Client: The target is an AraC family transcriptional regulator from Cyanophyceae, possibly just one domain of it.

Target sequence: MKPKTIEKIYEARARLVAQLESPPSVLELAQQVGLCDRTLRRGFRELFGTSVIGYLTQQRLYQAKDLLSQGNYTVAEVANNVGYSHLGHFSAAFRKQFGVSPKQWMLSN

Starting minibinder: SDDDEEDAIRELKKKAKKNLPKILKAAEDDDDDDIRAAKIAIALVNGEEVDDADAAFLQTYINLNFPAD

Consultant: All structures and outcomes here are computed rather than measured, with each effect judged by scoring a predicted interface.

Client: How does the binder fare with D33Q+A53V?

Consultant: It ranks worse than the start. Asp33, in the binder's second helix, forms a salt bridge with the target's Arg45 and a hydrogen bond to its Ser51. Neutral glutamine loses both and merely rests against Ser51 and Ile53. In the binder's third helix, Val53 fits against the target's Ala92 and Lys96, which alanine only grazes. The lost polar bonds may outweigh that added packing.

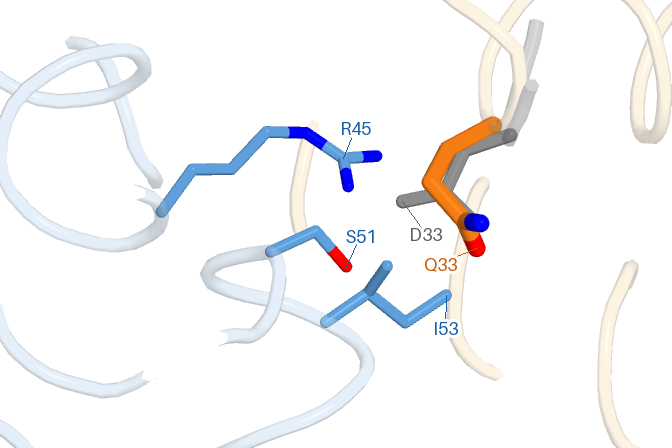
D33Q beside target residues Arg45, Ser51 and Ile53, with the old side chain gray, the new one orange and the target's residues blue. Here and below, any dashes link polar atoms that lie close in one sampled model; the discussion ignores those that don't recur across predictions.

Client: What about E5S+N65D?

Consultant: The calculation strongly disfavors it. Binder Asn65, in the third helix, hydrogen bonds to the target's Arg41, and aspartate turns this into a salt bridge. Ser5, in the first helix, loses glutamate's faint touch on target Gly88. These contacts don't explain so large a drop, and neither replacement can be singled out.

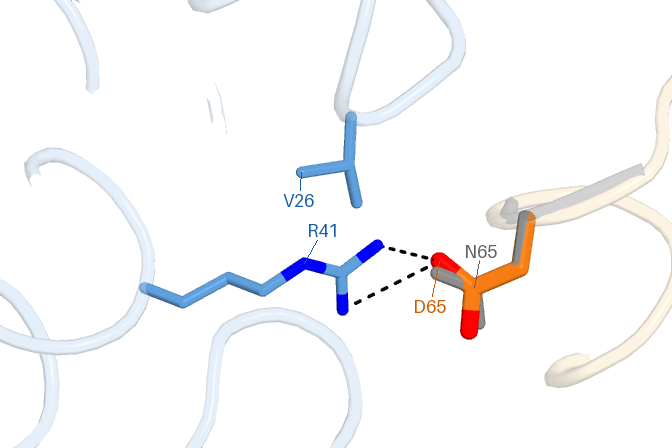
N65D with the target's Val26 and Arg41.

Client: And D33Q on its own?

Consultant: That is far inferior to the start by the score. Gln33 keeps the packing on target Ile53 but loses the bonds to Arg45 and Ser51. The binder's Asp32 pairs with Arg45 instead and its Tyr61 meets Ile53, evidently without compensating. I infer that the carboxylate matters at this exact position, and that A53V may soften its loss in the double mutant.

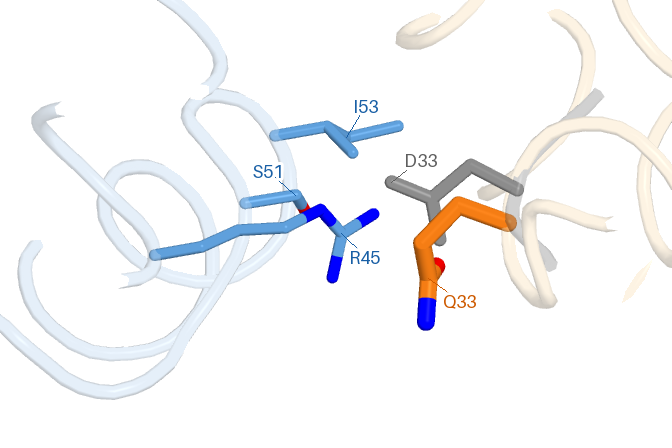
D33Q with the target's Arg45, Ser51 and Ile53.

Client: What does A55Q do?

Consultant: It ranks better and becomes the working design, the one later mutants build on and are compared with. Ala55, in the binder's third helix, simply lies against the target's His89. Glutamine keeps that contact and reaches far enough to hydrogen bond with the histidine, which probably accounts for the gain.

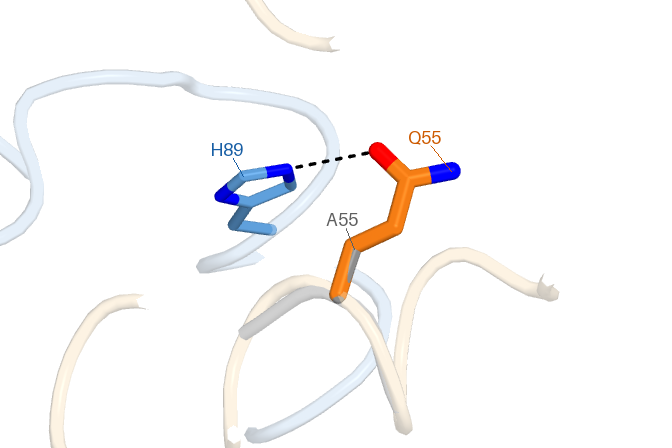
A55Q with the target's His89.

Client: How does F57W+Q59T compare?

Consultant: The calculation favors it, so both third-helix replacements join the working design. Binder Trp57 lies on the target's Ile53 as phenylalanine does, offering a broader ring to that hydrophobic side chain. Gln59 brushes target His86 and His89, whereas threonine brushes only His89. The binder's Ala53 also settles against target Ala92. Better packing is plausible, but I can't divide the credit.

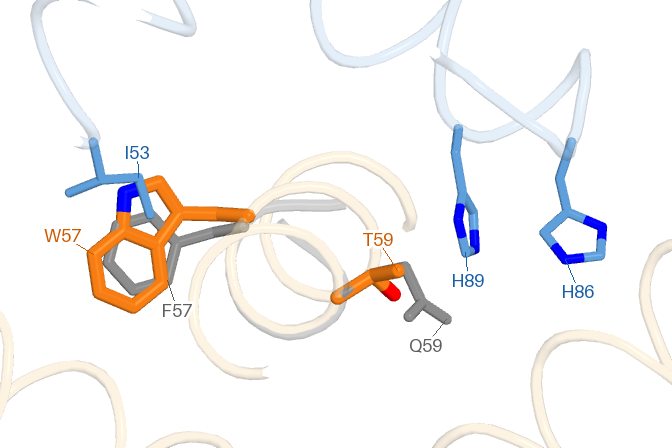
F57W+Q59T with the target's Ile53, His86 and His89.

Client: What happens with L44V+D52L?

Consultant: This mutant is superior by the score, and both replacements carry forward. Binder Asp52, in the third helix, only skims the target's Gly88, His89 and Ala92. Leucine packs onto Gly88, whose lack of a side chain leaves a surface that may suit a nonpolar group better than a charge. Binder Leu64 also regains packing on target Val26. Position 44, in the second helix, has no stable target contact either way, though it could act through the fold.

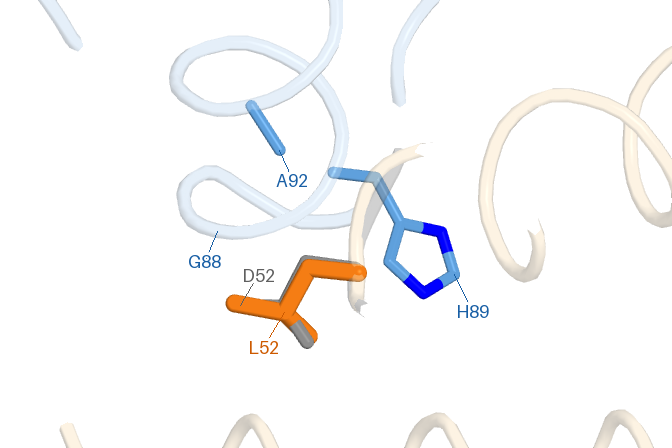
D52L with the target's Gly88, His89 and Ala92.

Client: What is the result of Q55H+T60H?

Consultant: It ranks far worse than the working design. Binder His55 still touches the target's His89, but without glutamine's hydrogen bond. In the same helix, Thr60 sits on target Ile53, whereas histidine instead hydrogen bonds to the target's Arg60 and leans on Tyr84. Binder Asp54 gains a salt bridge to target Lys96. The new contacts seem a poor exchange for the old, though either replacement could be responsible.

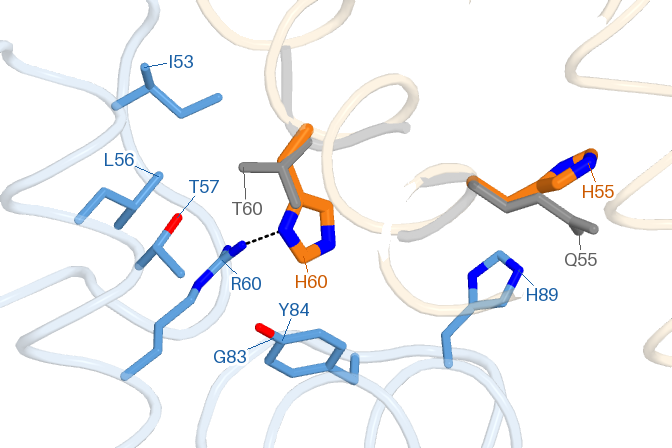
Q55H+T60H with target residues including Ile53, Arg60, Tyr84 and His89.

Client: And E11Y+Q55F?

Consultant: It is heavily disfavored by the calculation. Glu11, in the binder's first helix, hydrogen bonds to His86 in a target loop, while tyrosine finds no lasting contact. Phe55 cannot reproduce glutamine's bond and hardly reaches target His89. Both histidines thus lose a polar partner, a likely cost that the salt bridge from binder Asp54 to target Lys96, appearing again, fails to offset.

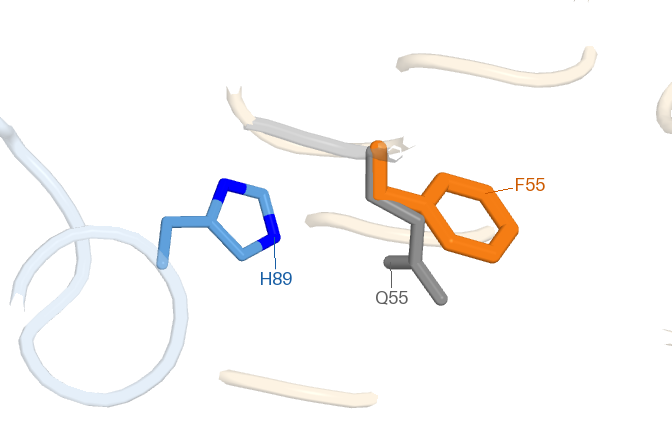
Q55F with the target's His89.

Client: Where does A56D+P67A land?

Consultant: By the score, it is far inferior. Ala56, in the binder's third helix, nestles against target His89. Aspartate touches Tyr84 as well, but brings a charge with no salt bridge partner. In the binder's tail, Ala67 loses proline's contact with target Ser25. Binder Asp4 gains contacts at target His86 and Leu87, and binder Leu64 moves from target Val26 to Pro23, while packing on Ala92 disappears. This suggests a shifted fit, which either replacement might cause.

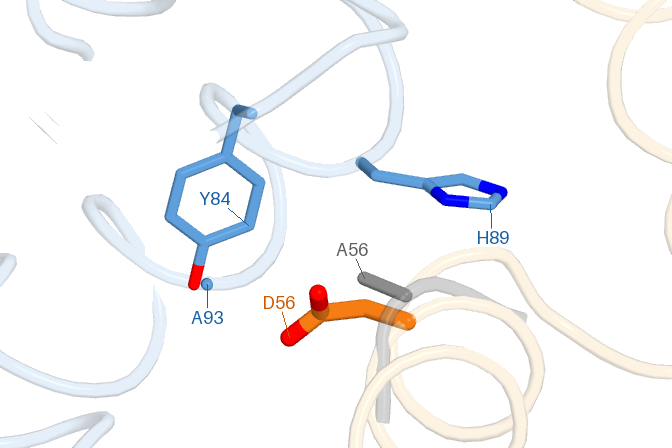
A56D with the target's Tyr84, His89 and Ala93.

Client: What do you make of D33N+A56L?

Consultant: It ranks much worse, and the prediction gives no reliable binding arrangement, so I can't describe new contacts. Asparagine removes the charge that binder Asp33 offers to target Arg45, and leucine adds bulk where binder Ala56 meets target His89. Either or both could upset the fit.

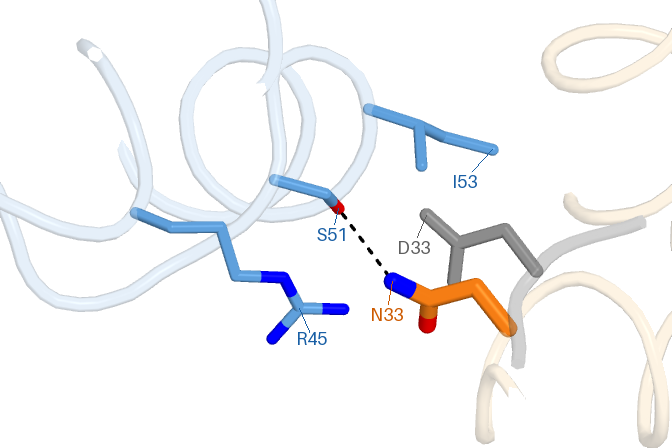
D33N with the target's Arg45, Ser51 and Ile53.

Client: How about Y61H+L64F?

Consultant: The calculation disfavors this pair. Leu64, late in the binder's third helix, tucks among the target's Ser25, Val26, Val52, Ile53 and Leu56, and forms a backbone hydrogen bond with Val26. Phenylalanine retains that bond but trades Leu56 for Pro24, and binder Trp57 comes off Ile53. His61, like the binder's tyrosine, only grazes Ile53. A flat ring may fit this hydrophobic patch less well than branched leucine, though the pairing leaves that uncertain.

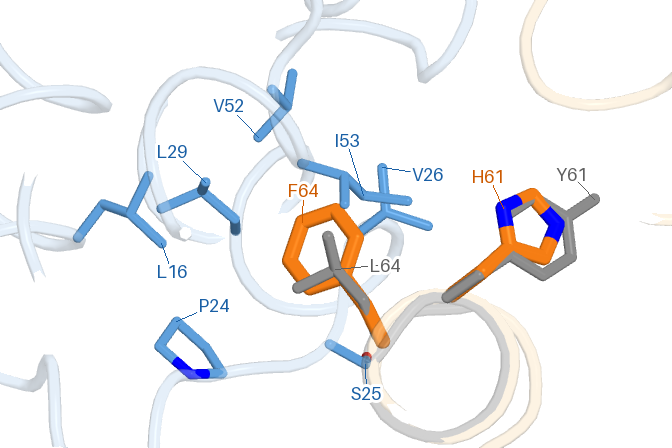
Y61H+L64F with target residues including Pro24, Ser25, Val26, Val52 and Ile53.

Client: What comes of D4A+D7E?

Consultant: It ranks about level, and the working design stays as it is. In the binder's first helix, Ala4 gives up aspartate's hydrogen bond to target His86, leaving only a light touch. Position 7 has no consistent target contact with either acid. That hydrogen bond therefore looks dispensable.

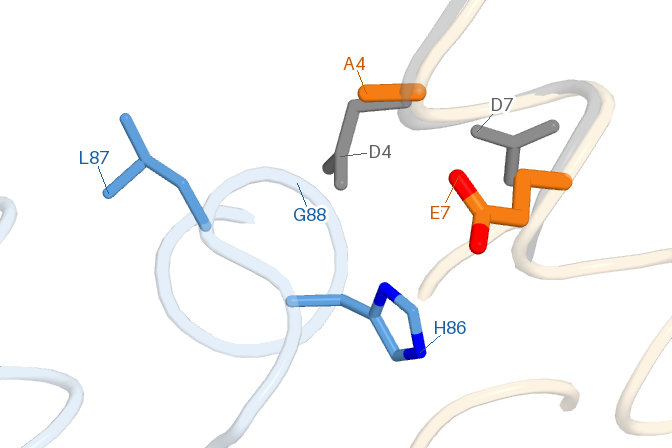
D4A+D7E with the target's His86, Leu87 and Gly88.

Client: And Q55M?

Consultant: Methionine is inferior by the score. It is about as long as the binder's glutamine and still lies against target His89, but the hydrogen bond is gone. Since nothing else is replaced, this is good evidence that the amide contributes something beyond filling space.

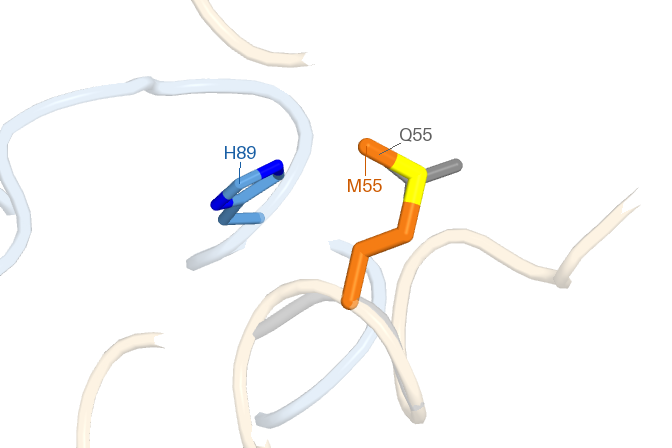
Q55M with the target's His89.

Client: What if it is combined, as D4N+Q55M?

Consultant: That also ranks worse than the working design. Binder Met55 again touches target His89 without a hydrogen bond, and Asn4 loses aspartate's bond to target His86, keeping only marginal contact. Q55M alone gives a similar decline, so position 4 probably adds little.

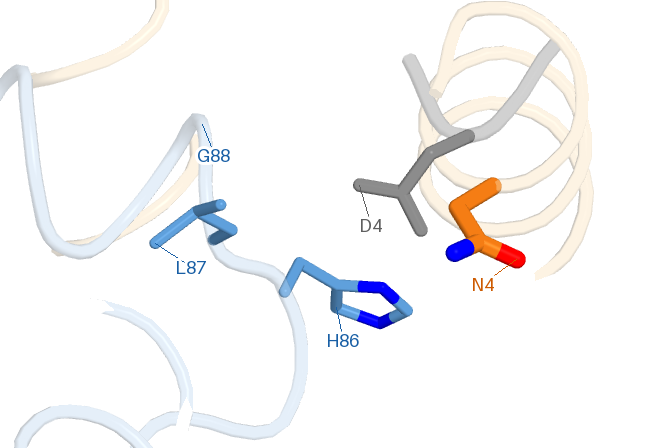
D4N with the target's His86, Leu87 and Gly88.

Client: How does N65L do?

Consultant: The score is essentially unchanged, and the replacement isn't kept. Binder Leu65 exchanges asparagine's hydrogen bond to target Arg41 for packing on Val26, Arg41 and Ile53. The binder's Asp4 and Ala8 gain packing on target His86 and His89 respectively, while its Thr60 leaves Ile53. Gains and losses appear to cancel, so this position seems to accept either polar or nonpolar contact.

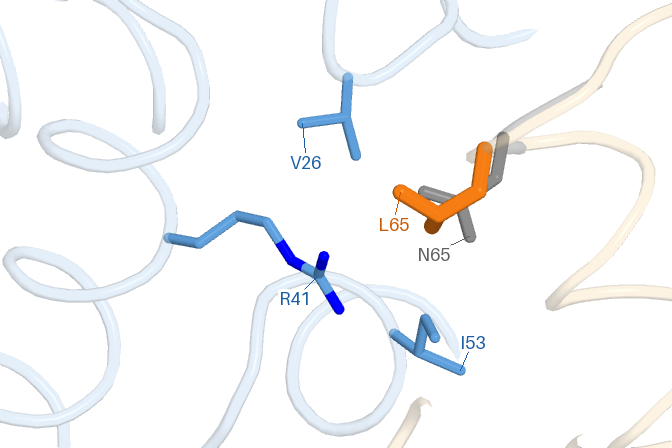
N65L with the target's Val26, Arg41 and Ile53.

Client: What is the effect of A56R?

Consultant: The calculation disfavors it sharply, and no trustworthy placement of the binder emerges. The binder's small Ala56 fits against target His89. Arginine may be too large for that space and could be repelled by the target's nearby Arg60, but there are no dependable contacts to confirm this.

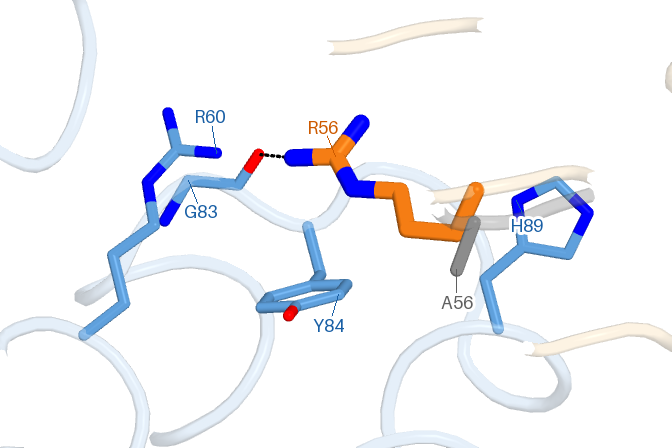
A56R with the target's Arg60, Gly83, Tyr84 and His89.

Client: And A56K?

Consultant: Lysine ranks far worse. It keeps alanine's contact with target His89, adds Tyr84 and hydrogen bonds to the backbone of Gly83, but puts its positive charge near the target's Arg60. Binder Leu52 gains contact with His89, while binder Leu64 loses its packing on target Val26 and Val52. Repulsion may contribute, but the mutants with aspartate or leucine here also fall steeply, albeit alongside other replacements. Limited room is the simplest shared explanation.

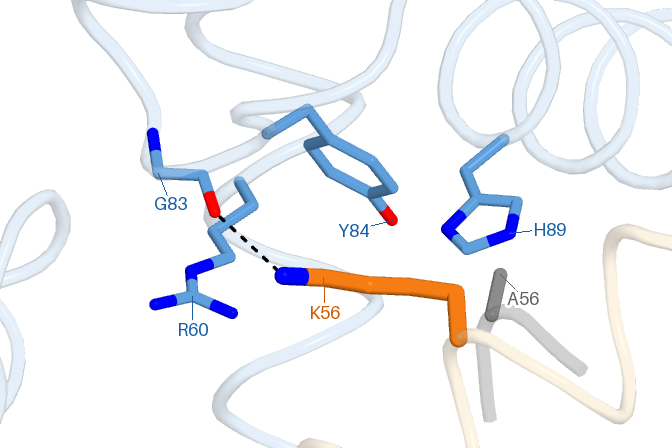
A56K with the target's Arg60, Gly83, Tyr84 and His89.

Client: Which design is best overall?

Consultant: The working design carrying L44V+D52L+A55Q+F57W+Q59T. It ranks far better than the start, and its interface is predicted with confidence.

Final sequence: SDDDEEDAIRELKKKAKKNLPKILKAAEDDDDDDIRAAKIAIAVVNGEEVDLADQAWLTTYINLNFPAD

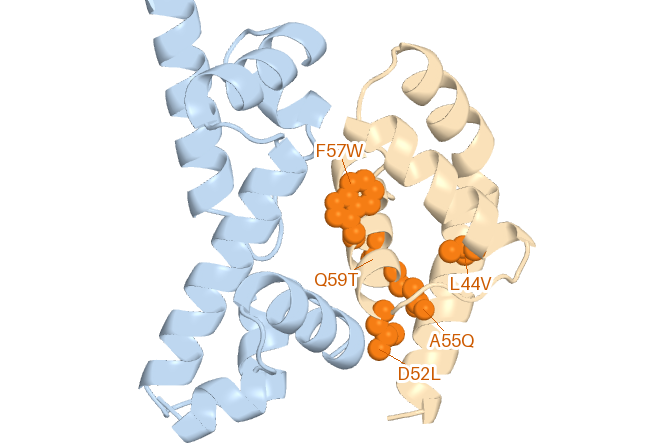
The whole final complex, with the target pale blue, the binder pale orange and the side chains that differ from the start as orange spheres.

Client: So what does this target want from a binder?

Consultant: The predictions favor a third helix that spans the target's hydrophobic patch and its His89. On the binder, that means Leu64 among target Val26, Val52, Ile53 and Leu56, with Trp57 and Thr60 on Ile53 and Leu52 over Gly88. The support for those particular side chains comes from paired replacements, so it is tentative.

The clearest preferences are at three binder positions: aspartate at 33 for target Arg45 and Ser51, glutamine at 55 to hydrogen bond with His89, and a small alanine at 56 against the same histidine. Binder Glu11, bonded to target His86, may also be worth keeping. Binder positions 4 and 7 look tolerant, and 65 takes asparagine or leucine about equally.

The predictions argue against neutralizing Asp33, giving up the amide at 55, or putting anything bulky or charged at 56. They also caution against assuming that a new salt bridge raises predicted affinity, since several mutants gain one and still rank far worse.